# Antibody Fv against an SRPBCC family protein: design notes

One phenylalanine on the target, at the start of a helix rich in methionine, sat where the antibody's two chains met, and side chains from both packed against it. Around it lay a greasy helical surface; beside that ran strands and loops carrying lysines and an arginine. The target was an SRPBCC family protein from Flavobacteriaceae, and the sequence used may be one domain of it. The binder was an antibody Fv, with heavy chain HC and light chain LC. All structures and binding outcomes here were computed, not measured.

Target sequence: MKYTIQVTINTPVEECFKLLDDHENMKHWQEGLVSYEHISGDPGKVNAKMKLNYKFGKRKMSLIETITFKEKNKAFHFNFDAKGMHNIQQNFFEAIDNNTTQWTSVNEFVPTNFAMRMMALLMPKAFRKQSEKYLTDFKNFAENGTSLAK

Starting design: VH: QVQLPESGPRLVKPSETLSLTCSVSGESISKSGLLWTWIRQHPGKGLEWIGNIASRGYTDYSPSLKTRLTISIDTSKNQFYLRLNSATAADTAVYYCARFLFEFSSTSPFIQAMDVWGQGTTVTVSS VL: DIVMTQSPLSLPVTPGEPASISCRSSQSILNSYGLASLDWYLQKPGQSPQLLIYLADDRASGVPDRFSGSGSGTYFTLKISRVEAEDVGVYYCMQSLELPLTFGQGTKVEIK

Computed backbone of the complex, before any changes:
């Protein structure tokens, strides 16, 4: 299942990328994130793997994030893997002007078990809505310092 | 309240086709987040999954039955159907239709269960 | 195929006493959220099955709180804290992580 979302951020592209590149900032815009840990590769480089741990009420989810491509101030691409789910995420950044960035996120969810295949088939908008929330929360963090952290 | 009455012939001769209808009342068969399911129960035995259908026509079939099995849906009649070719005495069972509910959210309860069942219909395969 | 194995297959009970039924899967049935794709169904005499528990430990709407589910990726338990006469019937576990969807053999609960 594929979708593309965009957000316009009233923040220079260099600052947006700097904020995204620092893993300590994820707690400010990624709802449910409890912890993260480096698994393999050089941190912040292509092929680096990180475990991300989320909690949503009594639900828990762990993702393995792999950096698949990085071009400073232009692109930052990932794979995310969990049991029954593979997500390919391509992120493109464009300076609209000196103080404004457009973030385009191209997403593909590849379910690998019955439960996740049914989620993709029966509730296709749920993936898009969640991704839109993360982009919006990042926008609020970058523009205003608004944080989801406790 | 959602109801799922099953209907069809109660006696089927060997080698003939077993055909059943599930009539959905109380909601649209096309409602988001739903699979429509056939389950059977042999005399004195447990439950056996037969297959699923979504309103857009997506199907899953039990591997043991798939060569003889067709599940179809008619959204304009709010019905879905079971067809099992080349019936044998081993196909004698009570047949149930069920609603398989899926509800997904990062912030709300995840549900994945057959929460509504029909009353069942007995089909006997005998000469 | 994921095999679901229930124990015991027959469970005579006295009303007012607790009861416990186990279900074991041949491999882990945890979903992407770390919850087991494990349901419990009750088939009362002469009736169709009804949902009791989903995701191993969530009670379905209208199910009394004397029913509780628990378990890990391969071992699951349904408990009835105080059995009532209306609780007789056959209890089935089912996994819905992978196709084919598979049920346990059933546990027949009956009054002694």

Residues were numbered sequentially along each chain, not by an antibody scheme. The central phenylalanine was target Phe114. In the starting design, HC Leu35, Phe100 and Phe102 packed on it, as did LC Leu99 and Leu101. HC Tyr58 and Phe104 reached other parts of the helical surface. LC Asp57 and Asp58 formed salt bridges with target Lys58, while LC Tyr33 lay against Arg59 and Met61. This was the first working design.

## HC F102M

The short version for HC F102M: likely worse binding. Phe102, in CDR-H3, had packed on target Phe114, Met118 and Leu122. The model gave no dependable placement for Met102, so its new contacts could not be read. Methionine is also nonpolar, so lost greasiness alone does not explain the result. The working design kept Phe102.

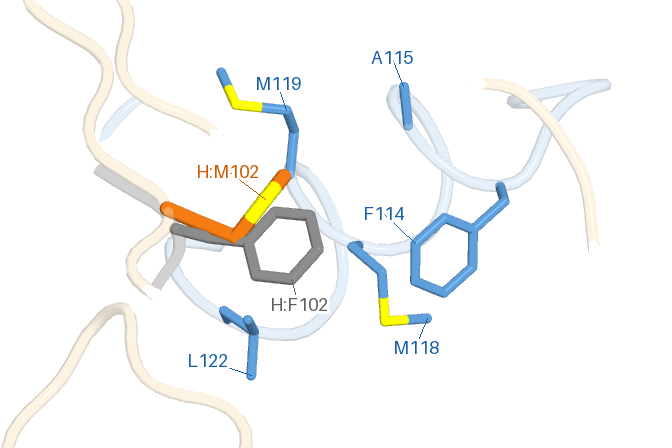
Close-up of HC F102M, with the old side chain in gray, the new one in orange and target residues, including Phe114, Met118 and Leu122, in blue. In every panel, a dashed line is a polar contact in that particular model; the text goes by what most predictions agree on, which may be fewer bonds.

## HC D60I

The D60I variant was predicted to keep the affinity of the working design. Asp60, in CDR-H2, had only brushed target Phe114, Arg117 and Met118. Ile60 packed on Phe114 and Met118, but neighboring HC Tyr58 lost its packing on Met118. That trade may explain the level result: a nonpolar side chain suited the surface, yet partly replaced a contact already present. The substitution was not carried forward.

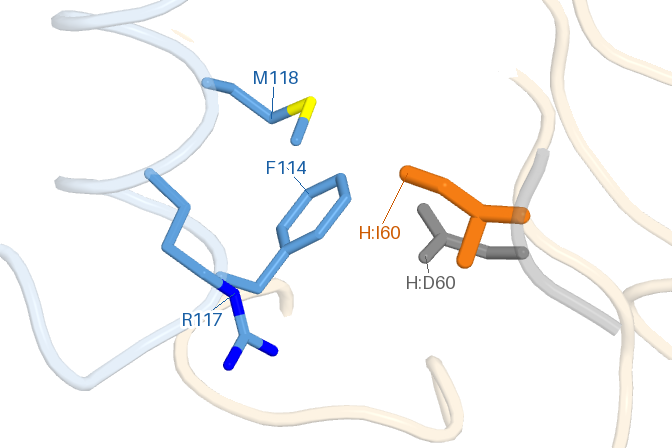
Close-up of HC D60I with target residues Phe114, Arg117 and Met118.

## LC Y33E

With Y33E made in the light chain, predicted recognition of the target continued unaltered. Tyr33, in CDR-L1, had packed on target Arg59 and Met61 and paired backbone to backbone with Lys60. Glu33 kept the backbone pairing and added a salt bridge with Arg59, but no longer packed on Met61. Opposite charges plausibly made up for the lost nonpolar contact. Tyr33 stayed in the working design.

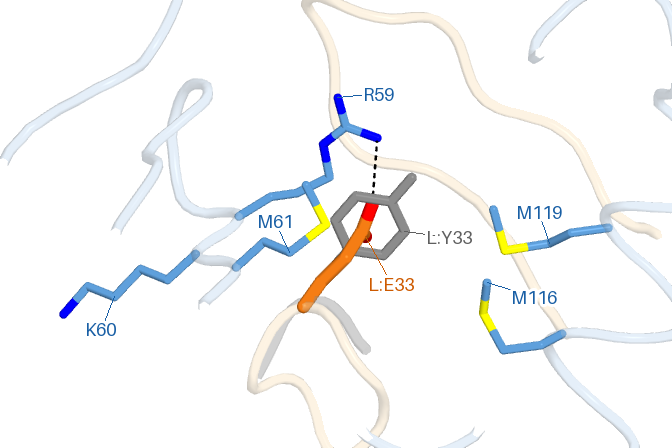
Close-up of LC Y33E with target residues Arg59, Lys60 and Met61, and nearby Met116 and Met119.

## HC L34I/Y58G/F102R

The binder was altered by L34I/Y58G/F102R, and its predicted grip on the target was greatly loosened. Leu34 had made only slight contact with target Leu122. Tyr58 had packed on Met118 and Leu121, and Phe102 on Phe114, Met118 and Leu122. None of the three replacements was placed reliably. Glycine has no side chain to pack, and arginine brings charge to a nonpolar patch, so both may have hurt; their shares cannot be separated. All three substitutions were dropped.

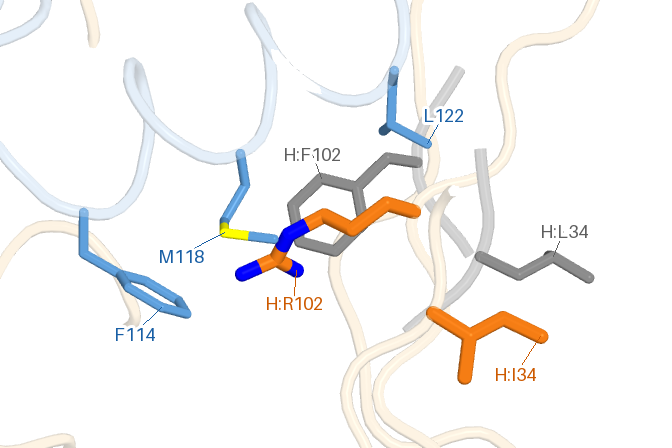
Close-up of HC F102R and L34I with target residues Phe114, Met118 and Leu122.

## HC D60S/F104N with LC L99Y

According to the prediction, the variant carrying HC D60S/F104N and LC L99Y bound the target far worse than the working design. Phe104, in CDR-H3, had packed on target Met119 and Met123, and LC Leu99, in CDR-L3, on Phe114. Asp60 had made only light contact. None of the new side chains had a trustworthy position. Polar asparagine is a poor stand-in for phenylalanine beside methionines, which may have contributed, but the design did not isolate it. The working design was unchanged.

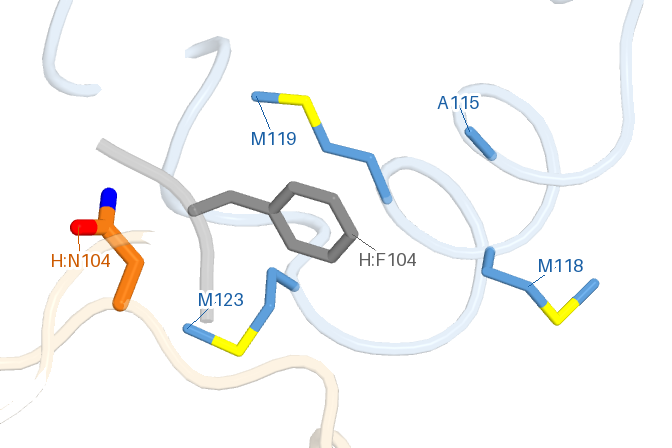
Close-up of HC F104N, laid onto the earlier design's pose, with target residues Ala115, Met118, Met119 and Met123.

## HC D60Y/S106G

The short version for D60Y/S106G: likely no change in binding. Tyr60 packed on target Met118 and Leu121, where Asp60 had only touched the helix. Again HC Tyr58 gave up its packing on Met118. Gly106, in CDR-H3, made only slight contact, as Ser106 had, while nearby HC Thr107 gained packing on Phe127. Gains and losses may have offset one another. Neither substitution was kept.

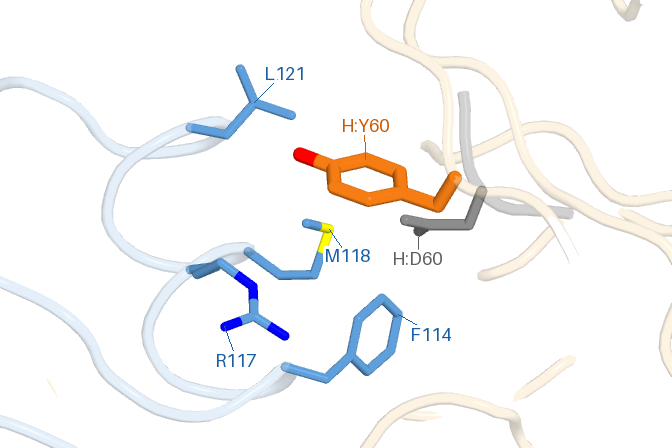
Close-up of HC D60Y with target residues Phe114, Arg117, Met118 and Leu121.

## HC L35Y/S108D

The L35Y/S108D variant was predicted to lose affinity for the target. Leu35, in CDR-H1, had packed on Phe114 and Met118 of the target, whereas Ser108, in CDR-H3, had only touched Arg59. The model placed neither new residue with confidence. The larger, partly polar tyrosine may have fitted the nonpolar site less well, but the paired change leaves that open. Leu35 and Ser108 remained.

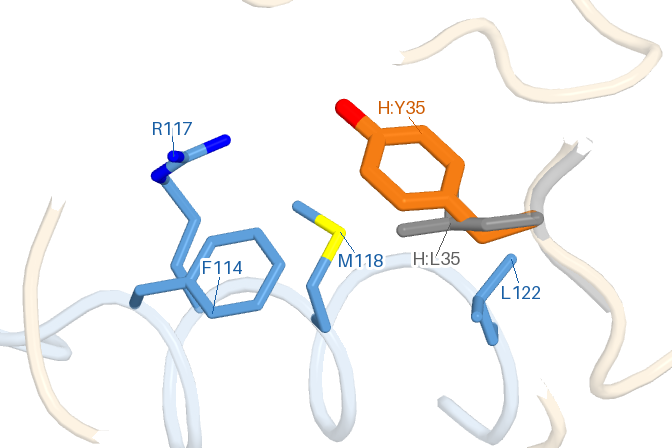
Close-up of HC L35Y with target residues Phe114, Arg117, Met118 and Leu122.

## HC F100S

With F100S made in the heavy chain, predicted recognition of the target deteriorated sharply. Phe100, in CDR-H3, had packed on target Phe114. No reliable position emerged for Ser100. This was a single substitution, so the predicted loss belonged to it: small, polar serine probably could not replace the nonpolar surface of the aromatic ring. Phe100 stayed.

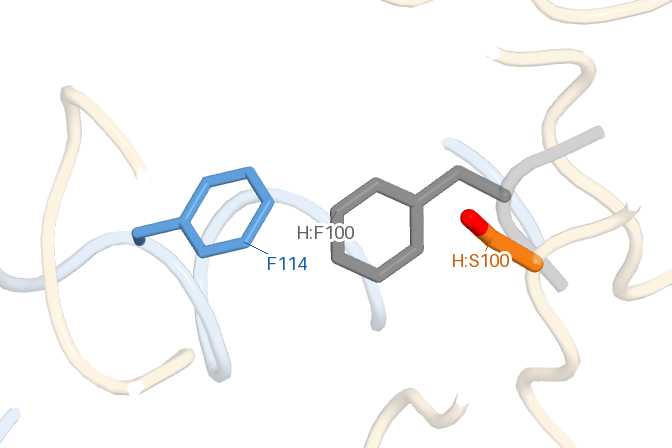
Close-up of HC F100S with target residue Phe114.

## HC G33F/L35D/S106R

The binder was altered by G33F/L35D/S106R, and its predicted grip on the target was greatly loosened. Gly33 had lightly touched target Leu122 and Met123, Leu35 had packed on Phe114 and Met118, and Ser106 had grazed Gln130. None of the replacements could be placed with confidence. A negative charge at position 35 would suit its nonpolar surroundings badly, a likely but unisolated part of the loss. The working design kept all three original residues.

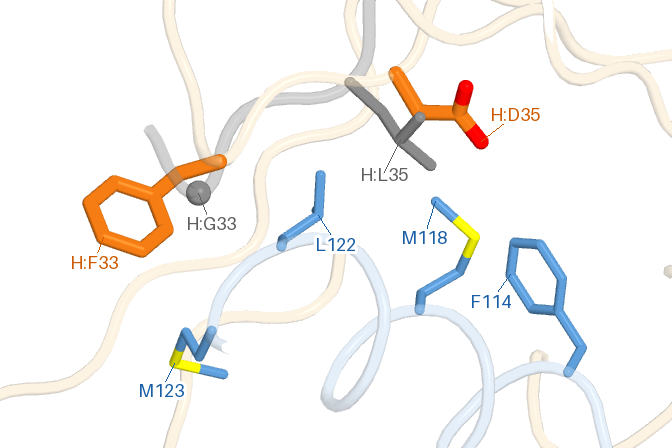
Close-up of HC L35D and G33F with target residues Phe114, Met118, Leu122 and Met123.

## HC L34V/S106T

According to the prediction, the L34V/S106T variant bound the target no differently from the working design. Val34 kept the slight contact with target Leu122 that Leu34 had made. Thr106 still touched Gln130 and also came near Phe56 and Arg59. HC Phe100 was no longer recorded as packing on Phe114, yet no cost was predicted, and the contacts do not explain why. These substitutions were left out.

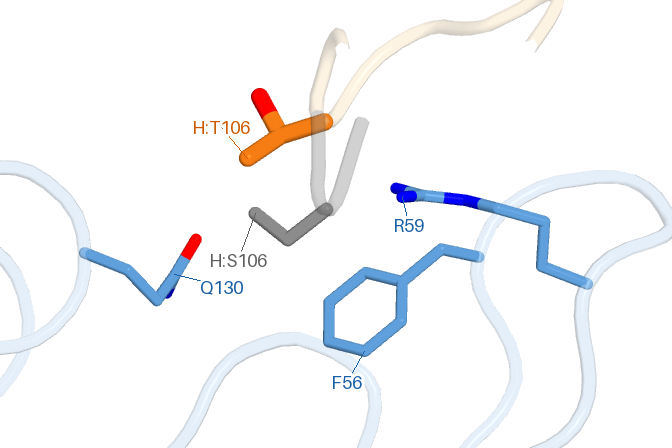
Close-up of HC S106T with target residues Phe56, Arg59 and Gln130.

## HC L35G

The short version for HC L35G: likely worse binding. Leu35 had packed on target Phe114 and Met118, and Gly35 could not be placed with confidence. Here position 35 changed alone. Glycine lacks a side chain, so the simplest inference is that the nonpolar contact was lost with nothing to replace it. Leu35 was retained.

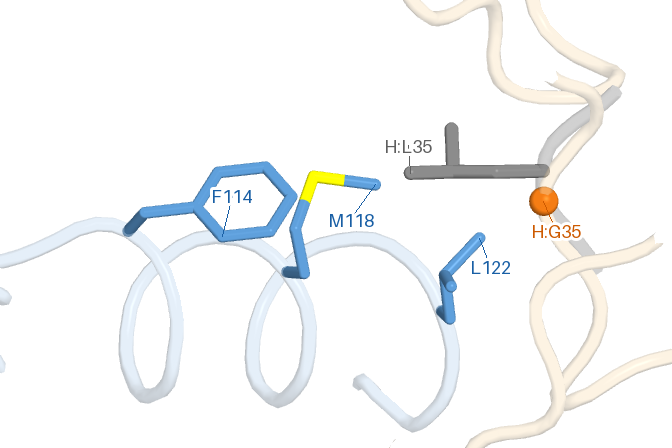
Close-up of HC L35G with target residues Phe114, Met118 and Leu122.

## HC Y58F/S108Q with LC Y33F

The variant carrying HC Y58F/S108Q and LC Y33F was predicted to gain affinity for the target. HC Phe58 kept packing on Leu121 but not on Met118. HC Gln108 packed on Phe56 and Arg59, where Ser108 had only touched Arg59. LC Phe33 kept its backbone pairing with Lys60 and its packing on Arg59 and Met61, and added Met116 and Met119. The less polar ring plausibly suited those methionines, though credit cannot be divided among the three. All three entered the new working design.

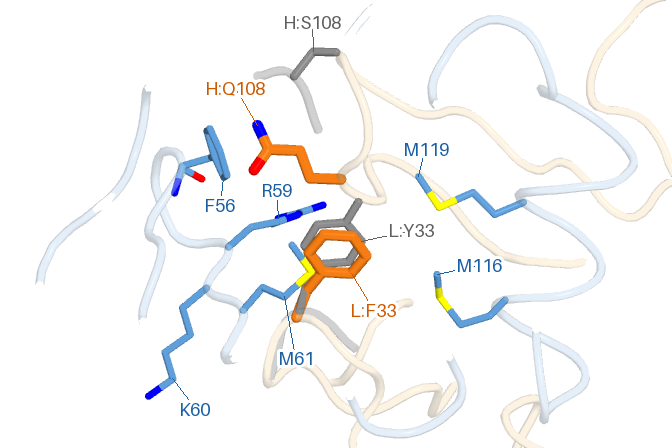
Close-up of LC Y33F and HC S108Q with target residues Phe56, Arg59, Lys60, Met61, Met116 and Met119.

## LC S32I

With S32I made in the light chain, predicted recognition of the target improved. In the working design, the Ser32 side chain had hydrogen-bonded to the backbone of target Lys83 and packed on Met116. Ile32 gave up that bond but packed on Met61, Ala82, Met85 and Met116. Its larger nonpolar side chain probably suited this greasy pocket better. Elsewhere, the backbone of HC Ser105 gained a hydrogen bond to Arg59, and HC Phe110 packed on Met119. Ile32 joined the working design.

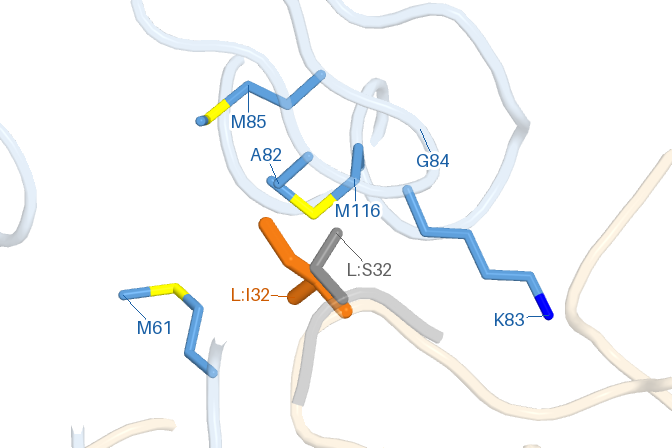
Close-up of LC S32I with target residues Met61, Ala82, Lys83, Gly84, Met85 and Met116.

## HC F102V with LC L30E

The binder was altered by HC F102V and LC L30E, and its predicted grip on the target was tightened. Val102 kept the packing on Met118 and Leu122 but lost that on Phe114. At LC position 30, the backbone hydrogen bond to Lys83 disappeared, leaving Glu30 in slight contact with that lysine. Meanwhile, HC Gln112 packed on Ala115 and its side chain hydrogen-bonded to that residue's backbone. Glutamate's charge is compatible with nearby lysine, but the two substitutions were not separated. Both were carried forward.

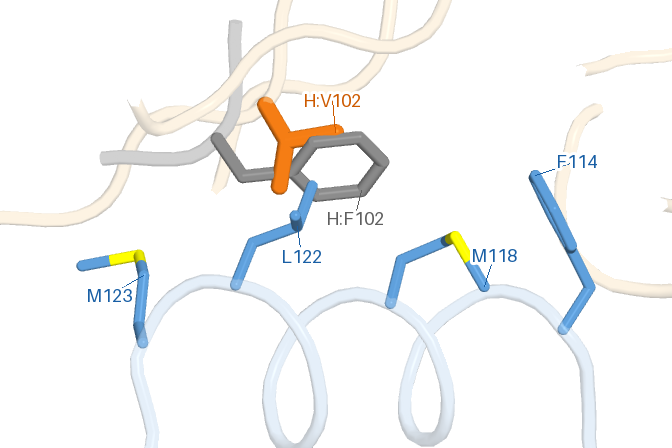
Close-up of HC F102V with target residues Phe114, Met118, Leu122 and Met123.

## LC L35Q/L97V

According to the prediction, the LC L35Q/L97V variant bound the target worse than the working design. Leu35 had lightly touched Lys58 and Arg59, while Gln35 held no steady contact. Val97 kept the backbone pairing with Phe114 and Ala115. HC Gln112 lost its hydrogen bond to the Ala115 backbone, although the backbone of HC Gln108 gained one to Arg59. The lost bond may have mattered, but neither substitution can be blamed alone. Both were dropped.

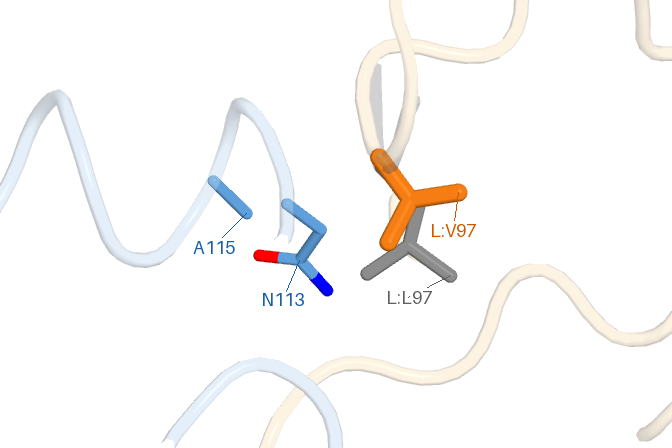
Close-up of LC L97V with target residues Asn113 and Ala115.

## HC S32I

The short version for HC S32I: likely worse binding. Neither Ser32 nor Ile32, in CDR-H1, held a steady contact with the target. The recorded loss lay elsewhere, in the backbone hydrogen bond from HC Ser106 to target Arg59. That may have contributed, but the contacts do not show how position 32 caused it. Ser32 stayed.

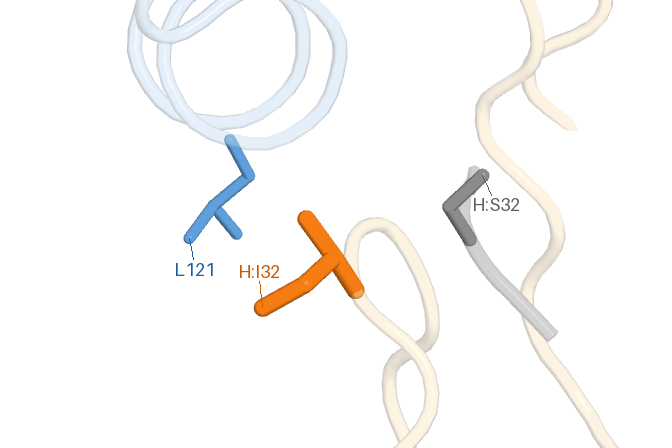
Close-up of HC S32I with target residue Leu121.

## The resulting design

The best design overall was the one reached with HC F102V and LC L30E. It also carried HC Y58F/S108Q and LC S32I/Y33F. It was predicted to bind far better than the starting design, with moderate confidence in its modelled interface.

Final design: VH: QVQLPESGPRLVKPSETLSLTCSVSGESISKSGLLWTWIRQHPGKGLEWIGNIASRGFTDYSPSLKTRLTISIDTSKNQFYLRLNSATAADTAVYYCARFLVEFSSTQPFIQAMDVWGQGTTVTVSS VL: DIVMTQSPLSLPVTPGEPASISCRSSQSIENIFGLASLDWYLQKPGQSPQLLIYLADDRASGVPDRFSGSGSGTYFTLKISRVEAEDVGVYYCMQSLELPLTFGQGTKVEIK

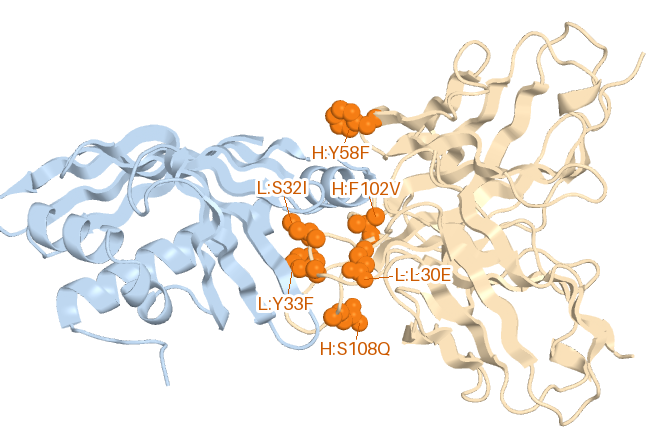
The whole final complex, with the target in pale blue, the binder in pale orange and the side chains that differ from the start as orange spheres.

## What this target wants from a binder

The predictions favor a nonpolar heavy-chain surface against the target helix around Phe114, Met118 and Leu122. Leucine at HC 35 is the best-supported choice: glycine alone was predicted to weaken binding, and designs containing tyrosine or aspartate there also fared worse. Phenylalanine at HC 100 was strongly favored over serine. HC 102 depends more on context. Methionine alone lost to phenylalanine, while valine succeeded later alongside LC L30E. Arginine appeared only in a much weaker combination.

On the light chain, isoleucine at position 32 has the clearest support, packing among Met61, Ala82 and Met116. Position 33 tolerated glutamate, with phenylalanine part of a favorable combination. The aspartates at LC 57 and 58 complement target Lys58, though neither was tested by substitution.

At HC 60, isoleucine alone and tyrosine in a pair brought no predicted gain. The retained aspartate formed a salt bridge with target Arg117 in the final model. Backbone bonds from HC Ser105 and Ser106 to Arg59 also belong to that interface.

The predictions advise against removing nonpolar bulk at HC 35 or 100, and caution against placing charge at HC 35 or 102, where the evidence comes only from combinations. They also disfavor isoleucine at HC 32: a greasy side chain helps where it meets a greasy surface, not simply anywhere.